# Redesigning an antibody against a thiamine-binding domain protein

The target was a thiamine-binding protein domain-containing protein from Bacteroidota: MEKQVTAEMSFFPVQTGDYKSEINKAIEIIRGFNLEYKIGLLSTTVRGDQTLIFKMVYKVFSSMDEQCKFVLSVKYSNLPL

The starting antibody Fv, numbered sequentially along its heavy (H:) and light (L:) chains: VH: EVQLLESGGGLVQPGGSLRLSCAASGFTFSDSDMSWVRQAPGKGLEWVSAISISGILTYYADSVKGRFTISRDNSKNTLYLQMNSLRAEDTAVYYCVKKDNVMGSDDPDDGESWGRGTTVTVSS VL: QSVLTQPPSVSEAPGQRVTIACSGSSSITGYYPVSWYQQLPGKAPTLLIYYNDRRPSGVSDRFSGSKSGTSASLAISGLQSEDEADYYCAARDDSTESFVFGGGTKVTVL

Modelled complex:
Amino acid sequence: MEKQVTAEMSFFPVQTGDYKSEINKAIEIIRGFNLEYKIGLLSTTVRGDQTLIFKMVYKVFSSMDEQCKFVLSVKYSNLPL
Amino acid sequence: EVQLLESGGGLVQPGGSLRLSCAASGFTFSDSDMSWVRQAPGKGLEWVSAISISGILTYYADSVKGRFTISRDNSKNTLYLQMNSLRAEDTAVYYCVKKDNVMGSDDPDDGESWGRGTTVTVSS
Amino acid sequence: QSVLTQPPSVSEAPGQRVTIACSGSSSITGYYPVSWYQQLPGKAPTLLIYYNDRRPSGVSDRFSGSKSGTSASLAISGLQSEDEADYYCAARDDSTESFVFGGGTKVTVL
């Protein structure tokens, strides 16, 4: 049974002078999952299958861990949108 | 109107090289992921390669890894596919594909567009 | 085997409904949304359905998509002669971090 989850993600690079570049890399990783998303002023919201949403968040973290130091904040919701 | 115009196909011997180009217009090229899809004569569609909006992420089908290189020049609105060490099984029509952000847009219209294709024939 | 499986052909009379199955694995159709493409004879493919069941602007509501588990389905209702085409399902493949197409289904209008 397909369960839909929404994740609101805020990616904060630290210890870098080019934080915009690191944010853009994180967004490009999210886009690669071919899921419904919306880039907002302070966060990116992604909706999809529960398993895939958690895989996507893991992929963002593990891939960006090789790029910079950061804080990744995520809220998950099972509410219909 | 989105337009994708492929070029650079032709006849080449096995082991040869070709560079495909795709000239894009009618949309903001730098906001779209792009891909190449091919279709051998009388066969189905086969995804070949994809590239992210900045070009930092590239992806390849196993059948072409190490031989093909996807790239883009956002200042020229052009997508490329460098094809080296060509084999007979690479013979196909190659389509340029705009992968739209329909899922990430507040105006989700006409999300994906395909070019008319360019033909690559690898034959002795 | 790890690819998307479609029947090679389906046929039905004009005005009838035809369905095309697309079977994959949990790493493909189990998690990822499915798209459907129509390829008219001699033409480039066009997107018909995305995100399992959504239609791009300009696509007739005679085309509908669905997904249950690892299986997706395209339905064409009110079948017309201009629907004779090859139809492909597609989805992201987790194992290759790439995109894959099904083998295609030829729809014939009797």

All structures and effects on binding described here came from computation, with no experiment behind them.

## 1. H:I53A/H:L57M

In CDR-H2, H:Ile53 lay against the target's Glu28, and H:Leu57 against Glu28 and Ile29 (residues without a prefix are the target's). The design was predicted to bind more tightly and became the incumbent. Alanine still reached Glu28, while methionine touched only Ile29. A smaller side chain and a more flexible one may have eased the fit against this helix, though neither change was tested alone.

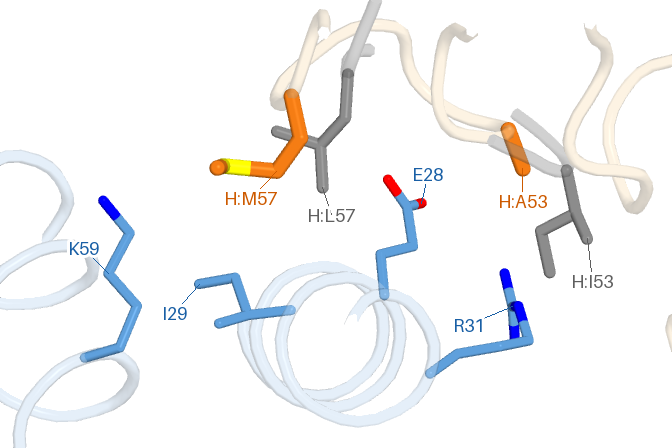
H:I53A and H:L57M near Glu28 and Ile29, with old side chains gray, new ones orange and target residues blue. The close-ups each come from a single predicted structure, whose polar contacts are dashed; a bond that most other predictions lack is treated as absent in the text.

## 2. H:S54E/L:R92T

H:Ser54 hydrogen-bonded to Glu28, while L:Arg92 in CDR-L3 bonded to the Gly32 backbone and rested on Phe33. Computed binding went down. The glutamate gained a hydrogen bond to Asn24 but brought its negative charge close to Glu28. Threonine bonded to Asn34 and gave up the arginine's contacts. Either repulsion or lost reach could explain the result.

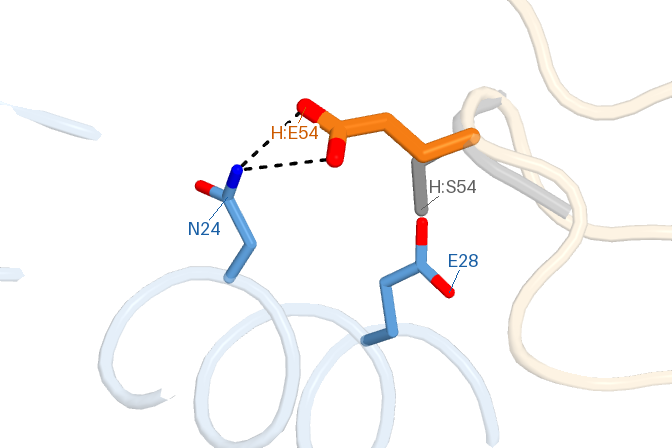
H:S54E near Asn24 and Glu28, with the old binder laid onto the new pose.

## 3. H:M103I

H:Met103 in CDR-H3 leaned on Tyr37. With isoleucine there, predicted binding was about the same, and the incumbent stayed. The new residue had no lasting contact with the target, suggesting that the methionine's contact had been worth little.

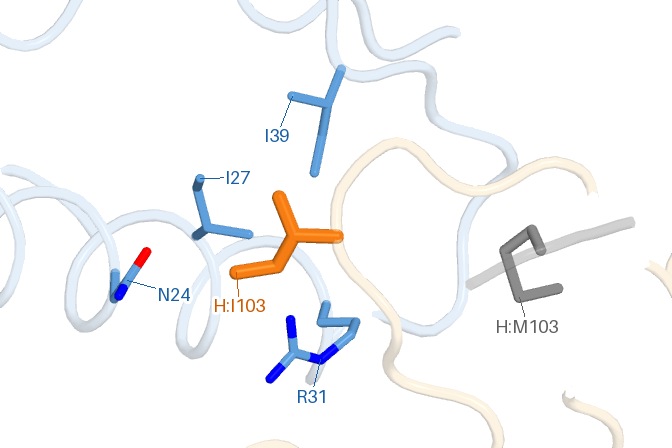
H:M103I with Ile27, Arg31 and Ile39, the old binder superimposed on the new pose.

## 4. H:S52D/H:A53Y

Both H:Ser52 and H:Ala53 touched Glu28, the serine through a hydrogen bond. This design came out far behind in the prediction and could not be placed reliably on the target. Aspartate may have repelled Glu28, and tyrosine may have crowded the helix, but there was no dependable structure to check.

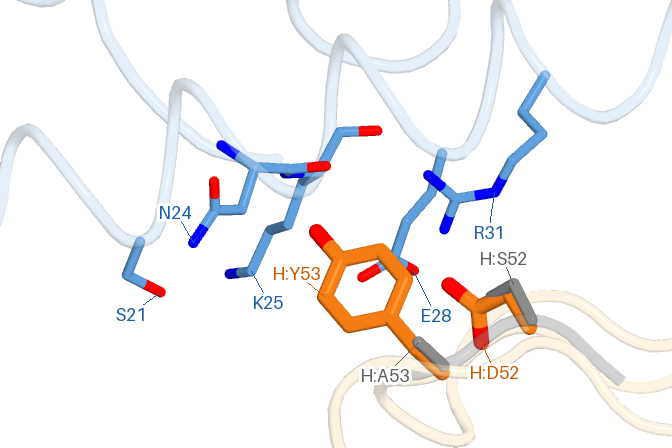
H:S52D and H:A53Y near Lys25, Glu28 and Arg31, with the variant laid onto the earlier design's pose.

## 5. L:Y31R

L:Tyr31 in CDR-L1 sat against Asp49 and Leu52. Computed binding went up sharply, making this the incumbent. Arginine kept the Leu52 contact and formed salt bridges with Glu2 and Asp49. It probably suited the site because its long stem could cover the leucine while its charged tip met the acids.

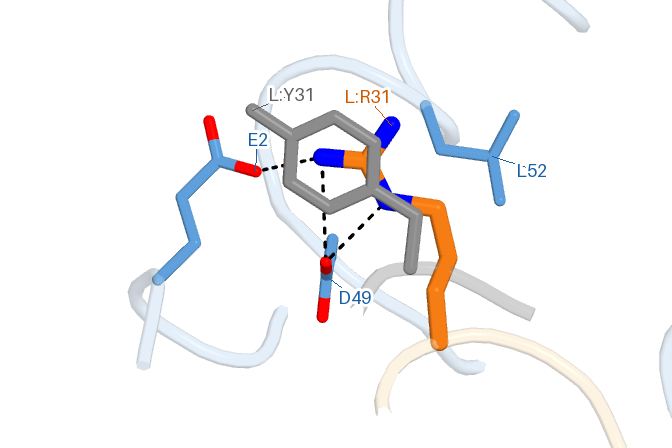
L:Y31R with Glu2, Asp49 and Leu52.

## 6. H:I56R/L:R92Q

H:Ile56 in CDR-H2 touched Lys25, Glu28 and Gln67, and L:Arg92 engaged Gly32, Phe33 and Asn34. The design was predicted to bind much more weakly. Of these partners, H:Arg56 retained only Lys25, which shares its charge, and L:Gln92 only Asn34. Thinner contact at both sites was the likely cost.

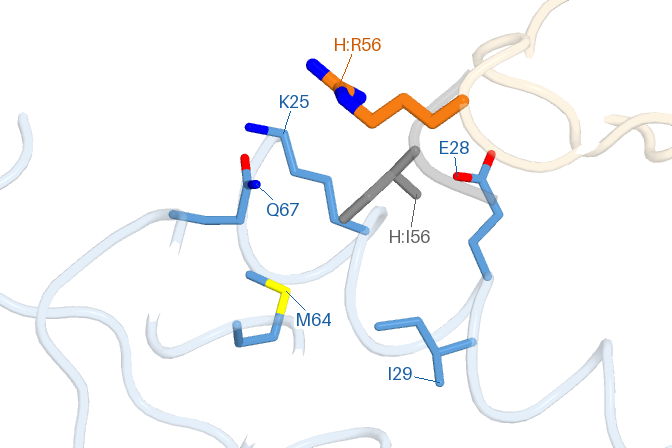
H:I56R among Lys25, Glu28, Ile29, Met64 and Gln67.

## 7. L:V34L

L:Val34 in CDR-L1 made no regular contact with the target. Lengthening it to leucine was computed to be unfavorable. Leucine did not reach the target either, so the contacts offered no explanation.

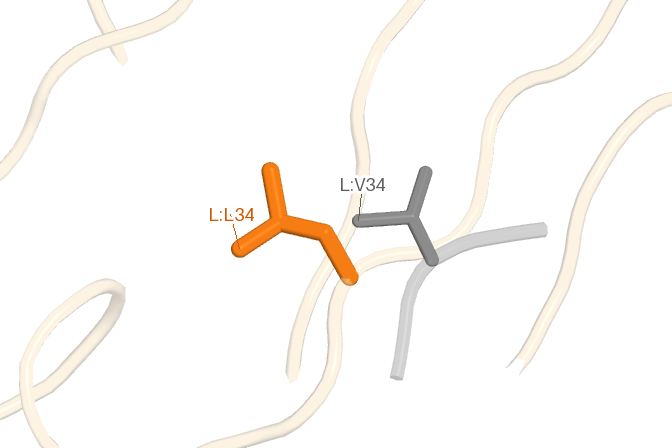
L:V34L, with no target residue near enough to draw.

## 8. H:M103L

In the incumbent of design 5, H:Met103 no longer held any persistent target contact. Leucine left computed binding essentially level and was not adopted. It also stayed clear of the target, supporting the idea that this position contributed little.

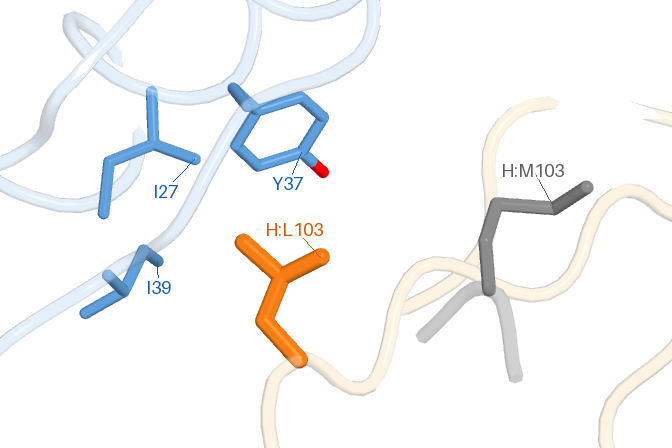
H:M103L with Ile27, Tyr37 and Ile39, the old binder laid onto the new pose.

## 9. H:D33E/H:G55D/L:R31K

H:Asp33 in CDR-H1 formed a salt bridge with the target's Arg31, H:Gly55 grazed Glu28, and L:Arg31 bridged to Glu2 and Asp49. Predicted binding fell steeply. Glutamate lost the link to the target's Arg31, and H:Asp55 hardly met Glu28. Lysine lay against Asp49 and Leu52 without either salt bridge. The swaps at H:33 and L:31 preserved charge, so side-chain geometry may have mattered too, though the blame could not be divided.

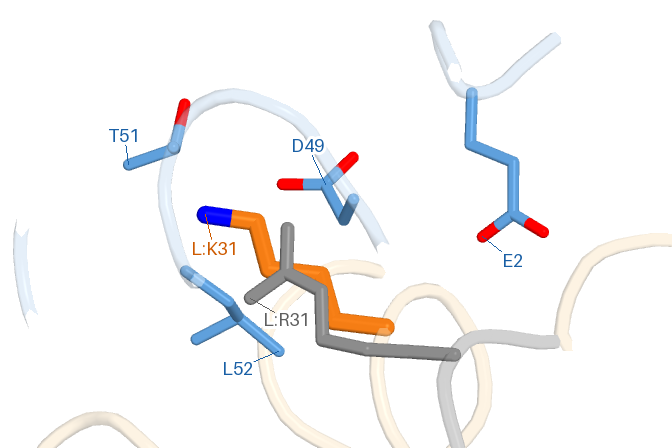
L:R31K beside Glu2, Asp49, Thr51 and Leu52.

## 10. H:N101F/L:R31L

H:Asn101 in CDR-H3 rested against the target's Arg31, while L:Arg31 paired with Glu2 and Asp49. The combination was computed to be strongly unfavorable. Phenylalanine only brushed Tyr37. Leucine still touched Asp49 and Leu52 but could form no salt bridge, which plausibly accounted for part of the drop.

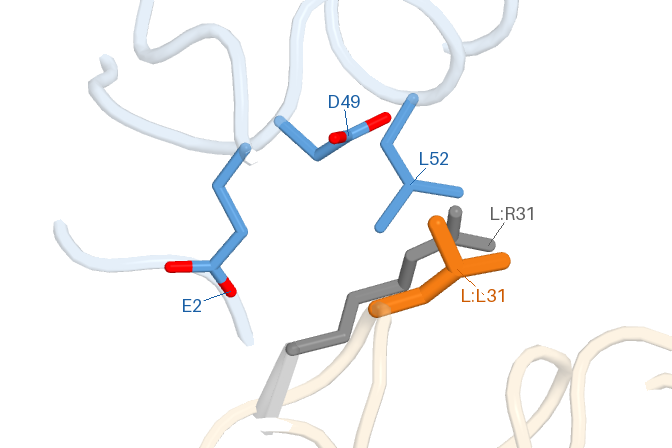
L:R31L with Glu2, Asp49 and Leu52.

## 11. H:I56R/L:R54K/L:F99N

H:Ile56 touched Lys25, Glu28 and Gln67, L:Arg54 in CDR-L2 formed a salt bridge with Glu36, and L:Phe99 skimmed Asn34. The design came out behind in the prediction. H:Arg56 this time bridged to Glu28 but again lost Gln67. Lysine scarcely reached Glu36, and asparagine remained marginal at Asn34. The new salt bridge apparently did not make up for what was lost.

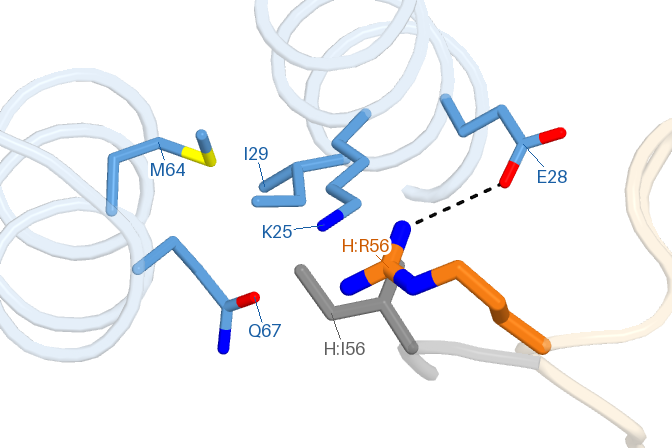
H:I56R with Lys25, Glu28, Ile29, Met64 and Gln67.

## 12. H:Y59V

H:Tyr59 in CDR-H2 made only glancing contact with Gly32. With valine, the antibody was predicted to bind far more weakly. Valine did not reach the target, and H:Ile56 lost its contact with Glu28. Such small differences hardly explained the drop; perhaps the ring had supported the surrounding loop.

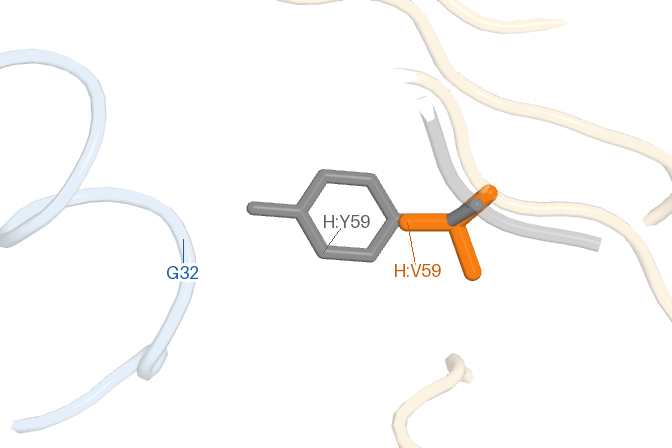
H:Y59V next to Gly32.

## 13. H:A53W/H:S54H/L:R92L

H:Ala53 touched Glu28, H:Ser54 hydrogen-bonded to it, and L:Arg92 spanned Gly32 to Asn34. Computed binding went down heavily, and no trustworthy arrangement of the complex emerged. Bulky rings beside Glu28 may have been hard to fit, and leucine lacked arginine's hydrogen-bonding tip, but both explanations remained conjecture.

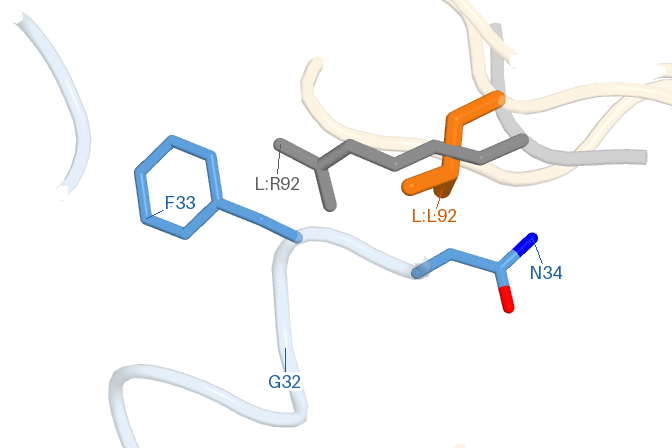
L:R92L with Gly32, Phe33 and Asn34.

## 14. H:M57S/H:N101F/L:R31T

H:Met57 lay against Ile29, H:Asn101 against the target's Arg31, and L:Arg31 among Glu2, Asp49 and Leu52. This design finished far behind in the prediction, with its position on the target uncertain. Serine offered little nonpolar surface and threonine no charge, so two useful interactions may have disappeared together.

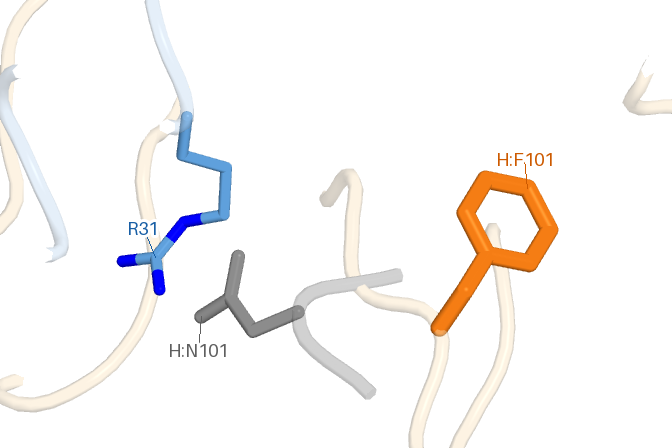
H:N101F near the target's Arg31, with the variant laid onto the earlier design's pose.

## 15. H:I56Y/L:G30Y/L:V34L

H:Ile56 contacted Lys25, Glu28 and Gln67, whereas L:Gly30 and L:Val34 had no regular target partners. The design was predicted to bind more tightly and took over as the incumbent. H:Tyr56 spread across Lys25, Ile29, Met64 and Gln67 and hydrogen-bonded to the Ser63 backbone. Neither new light-chain residue engaged the target, although nearby L:Tyr32 gained contact with Phe33. The ring at H:56 was a plausible source of the gain, especially as L:V34L alone had been computed to be unfavorable, but it was not isolated.

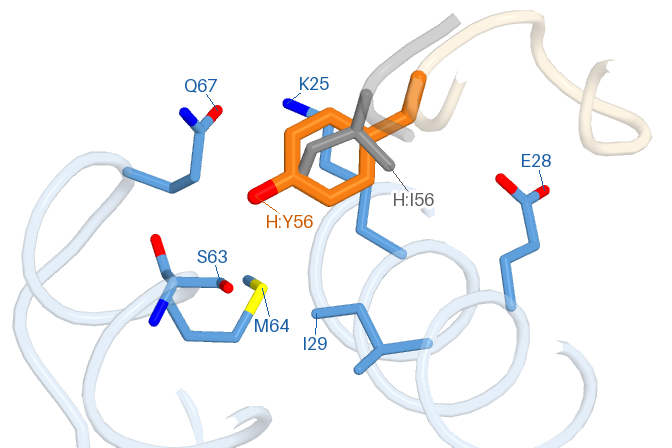
H:I56Y among Lys25, Ile29, Ser63, Met64 and Gln67.

## 16. H:Y56S/L:R31F/L:R92S

H:Tyr56 covered the patch around Ile29 and Met64, L:Arg31 now bridged to Asp49 alone, and L:Arg92 held Gly32 and Phe33. Replacing them was computed to be highly unfavorable. H:Ser56 bonded to Glu28 and L:Ser92 to Asn34, while phenylalanine touched Asp49, Thr51 and Leu52. These contacts seemed a poor trade for broad packing, a backbone anchor and a salt bridge.

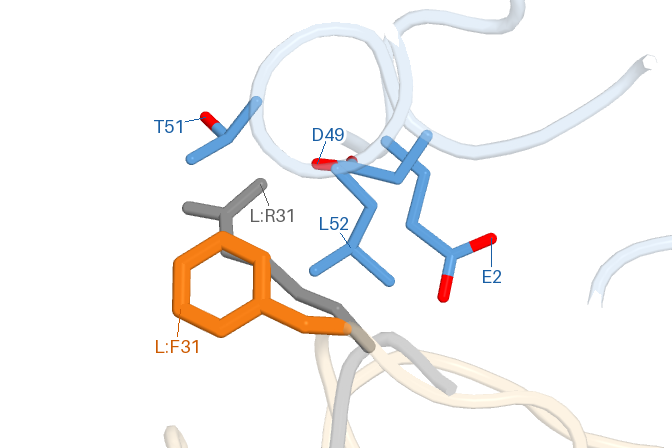
L:R31F with Glu2, Asp49, Thr51 and Leu52.

## 17. H:Y56F

Besides its ring contacts, H:Tyr56 hydrogen-bonded to the Ser63 backbone. Removing its hydroxyl made little difference to predicted binding, and tyrosine was retained. Phenylalanine lost that bond but still covered Lys25, Ile29, Met64 and Gln67, implying that the ring mattered more than the hydroxyl.

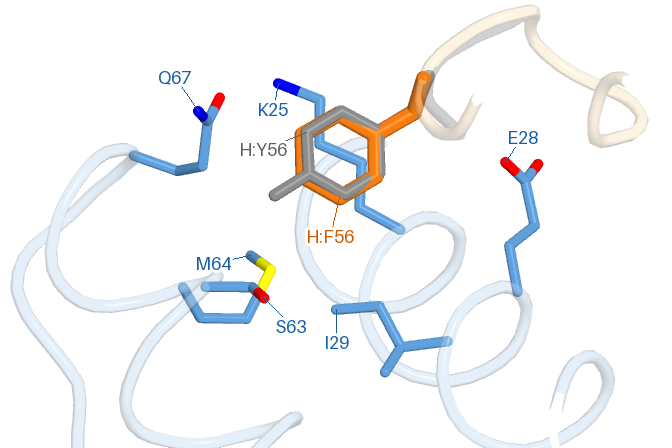
H:Y56F among Lys25, Ile29, Ser63, Met64 and Gln67.

## 18. H:S52D

H:Ser52 sat against Glu28 and hydrogen-bonded to it. With aspartate as the only change, computed binding went down sharply. The side chain still touched Glu28, but like charges now faced each other and the hydrogen bond was gone. That likely contributed to the outcome of design 4 as well.

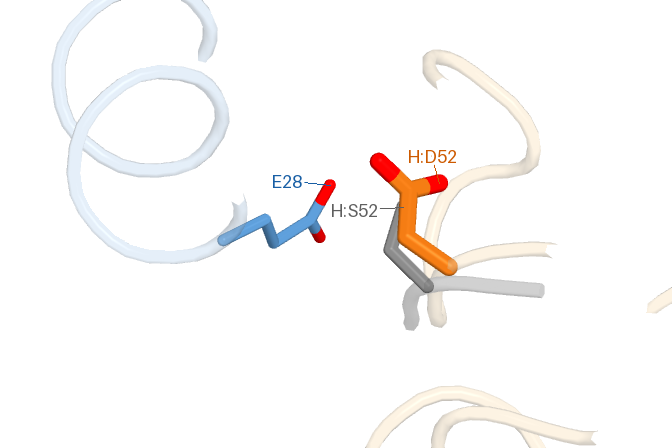
H:S52D beside Glu28.

## The final design and what the target wants

Design 15 was the best overall, carrying H:I53A/H:I56Y/H:L57M/L:G30Y/L:Y31R/L:V34L. Its interface was modelled with confidence, and it was predicted to bind much more tightly than the starting antibody.

Its sequence: VH: EVQLLESGGGLVQPGGSLRLSCAASGFTFSDSDMSWVRQAPGKGLEWVSAISASGYMTYYADSVKGRFTISRDNSKNTLYLQMNSLRAEDTAVYYCVKKDNVMGSDDPDDGESWGRGTTVTVSS VL: QSVLTQPPSVSEAPGQRVTIACSGSSSITYRYPLSWYQQLPGKAPTLLIYYNDRRPSGVSDRFSGSKSGTSASLAISGLQSEDEADYYCAARDDSTESFVFGGGTKVTVL

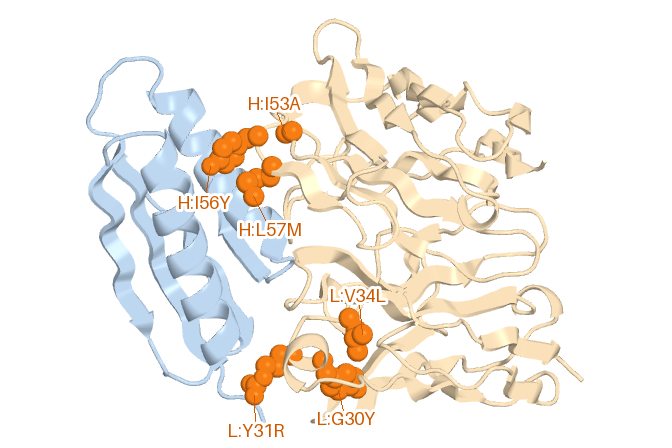
The final complex, with the target pale blue, the binder pale orange and side chains that differ from the start as orange spheres.

The predictions favored arginine at L:31, where it could pair with Asp49 and cover Leu52. They also favored an aromatic ring at H:56, either tyrosine or phenylalanine, over Ile29 and Met64, with H:Met57 alongside. Around Glu28, the preference was for small neutral residues: hydrogen-bonding serines at H:52 and H:54, with alanine between them. H:Tyr59 was worth keeping despite its faint contact, while H:103 accepted methionine, isoleucine or leucine.

The remaining anchors included H:Asp33 with the target's Arg31, L:Arg54 with Glu36, and L:Arg92 with Gly32 and Phe33. Every design that replaced one of these came out behind in the prediction, though always with other changes present. L:Asp94 and L:Glu97 paired with Lys55 and Lys59, and L:Tyr32, L:Pro33 and L:Tyr51 gathered around Leu35, but none of these was varied.

The predictions argued most clearly against an acid at H:52, facing Glu28, and against shrinking H:Tyr59 to valine. More tentatively, they discouraged bulky rings at H:53, arginine at H:56, and exchanging a salt-bridging arginine for lysine.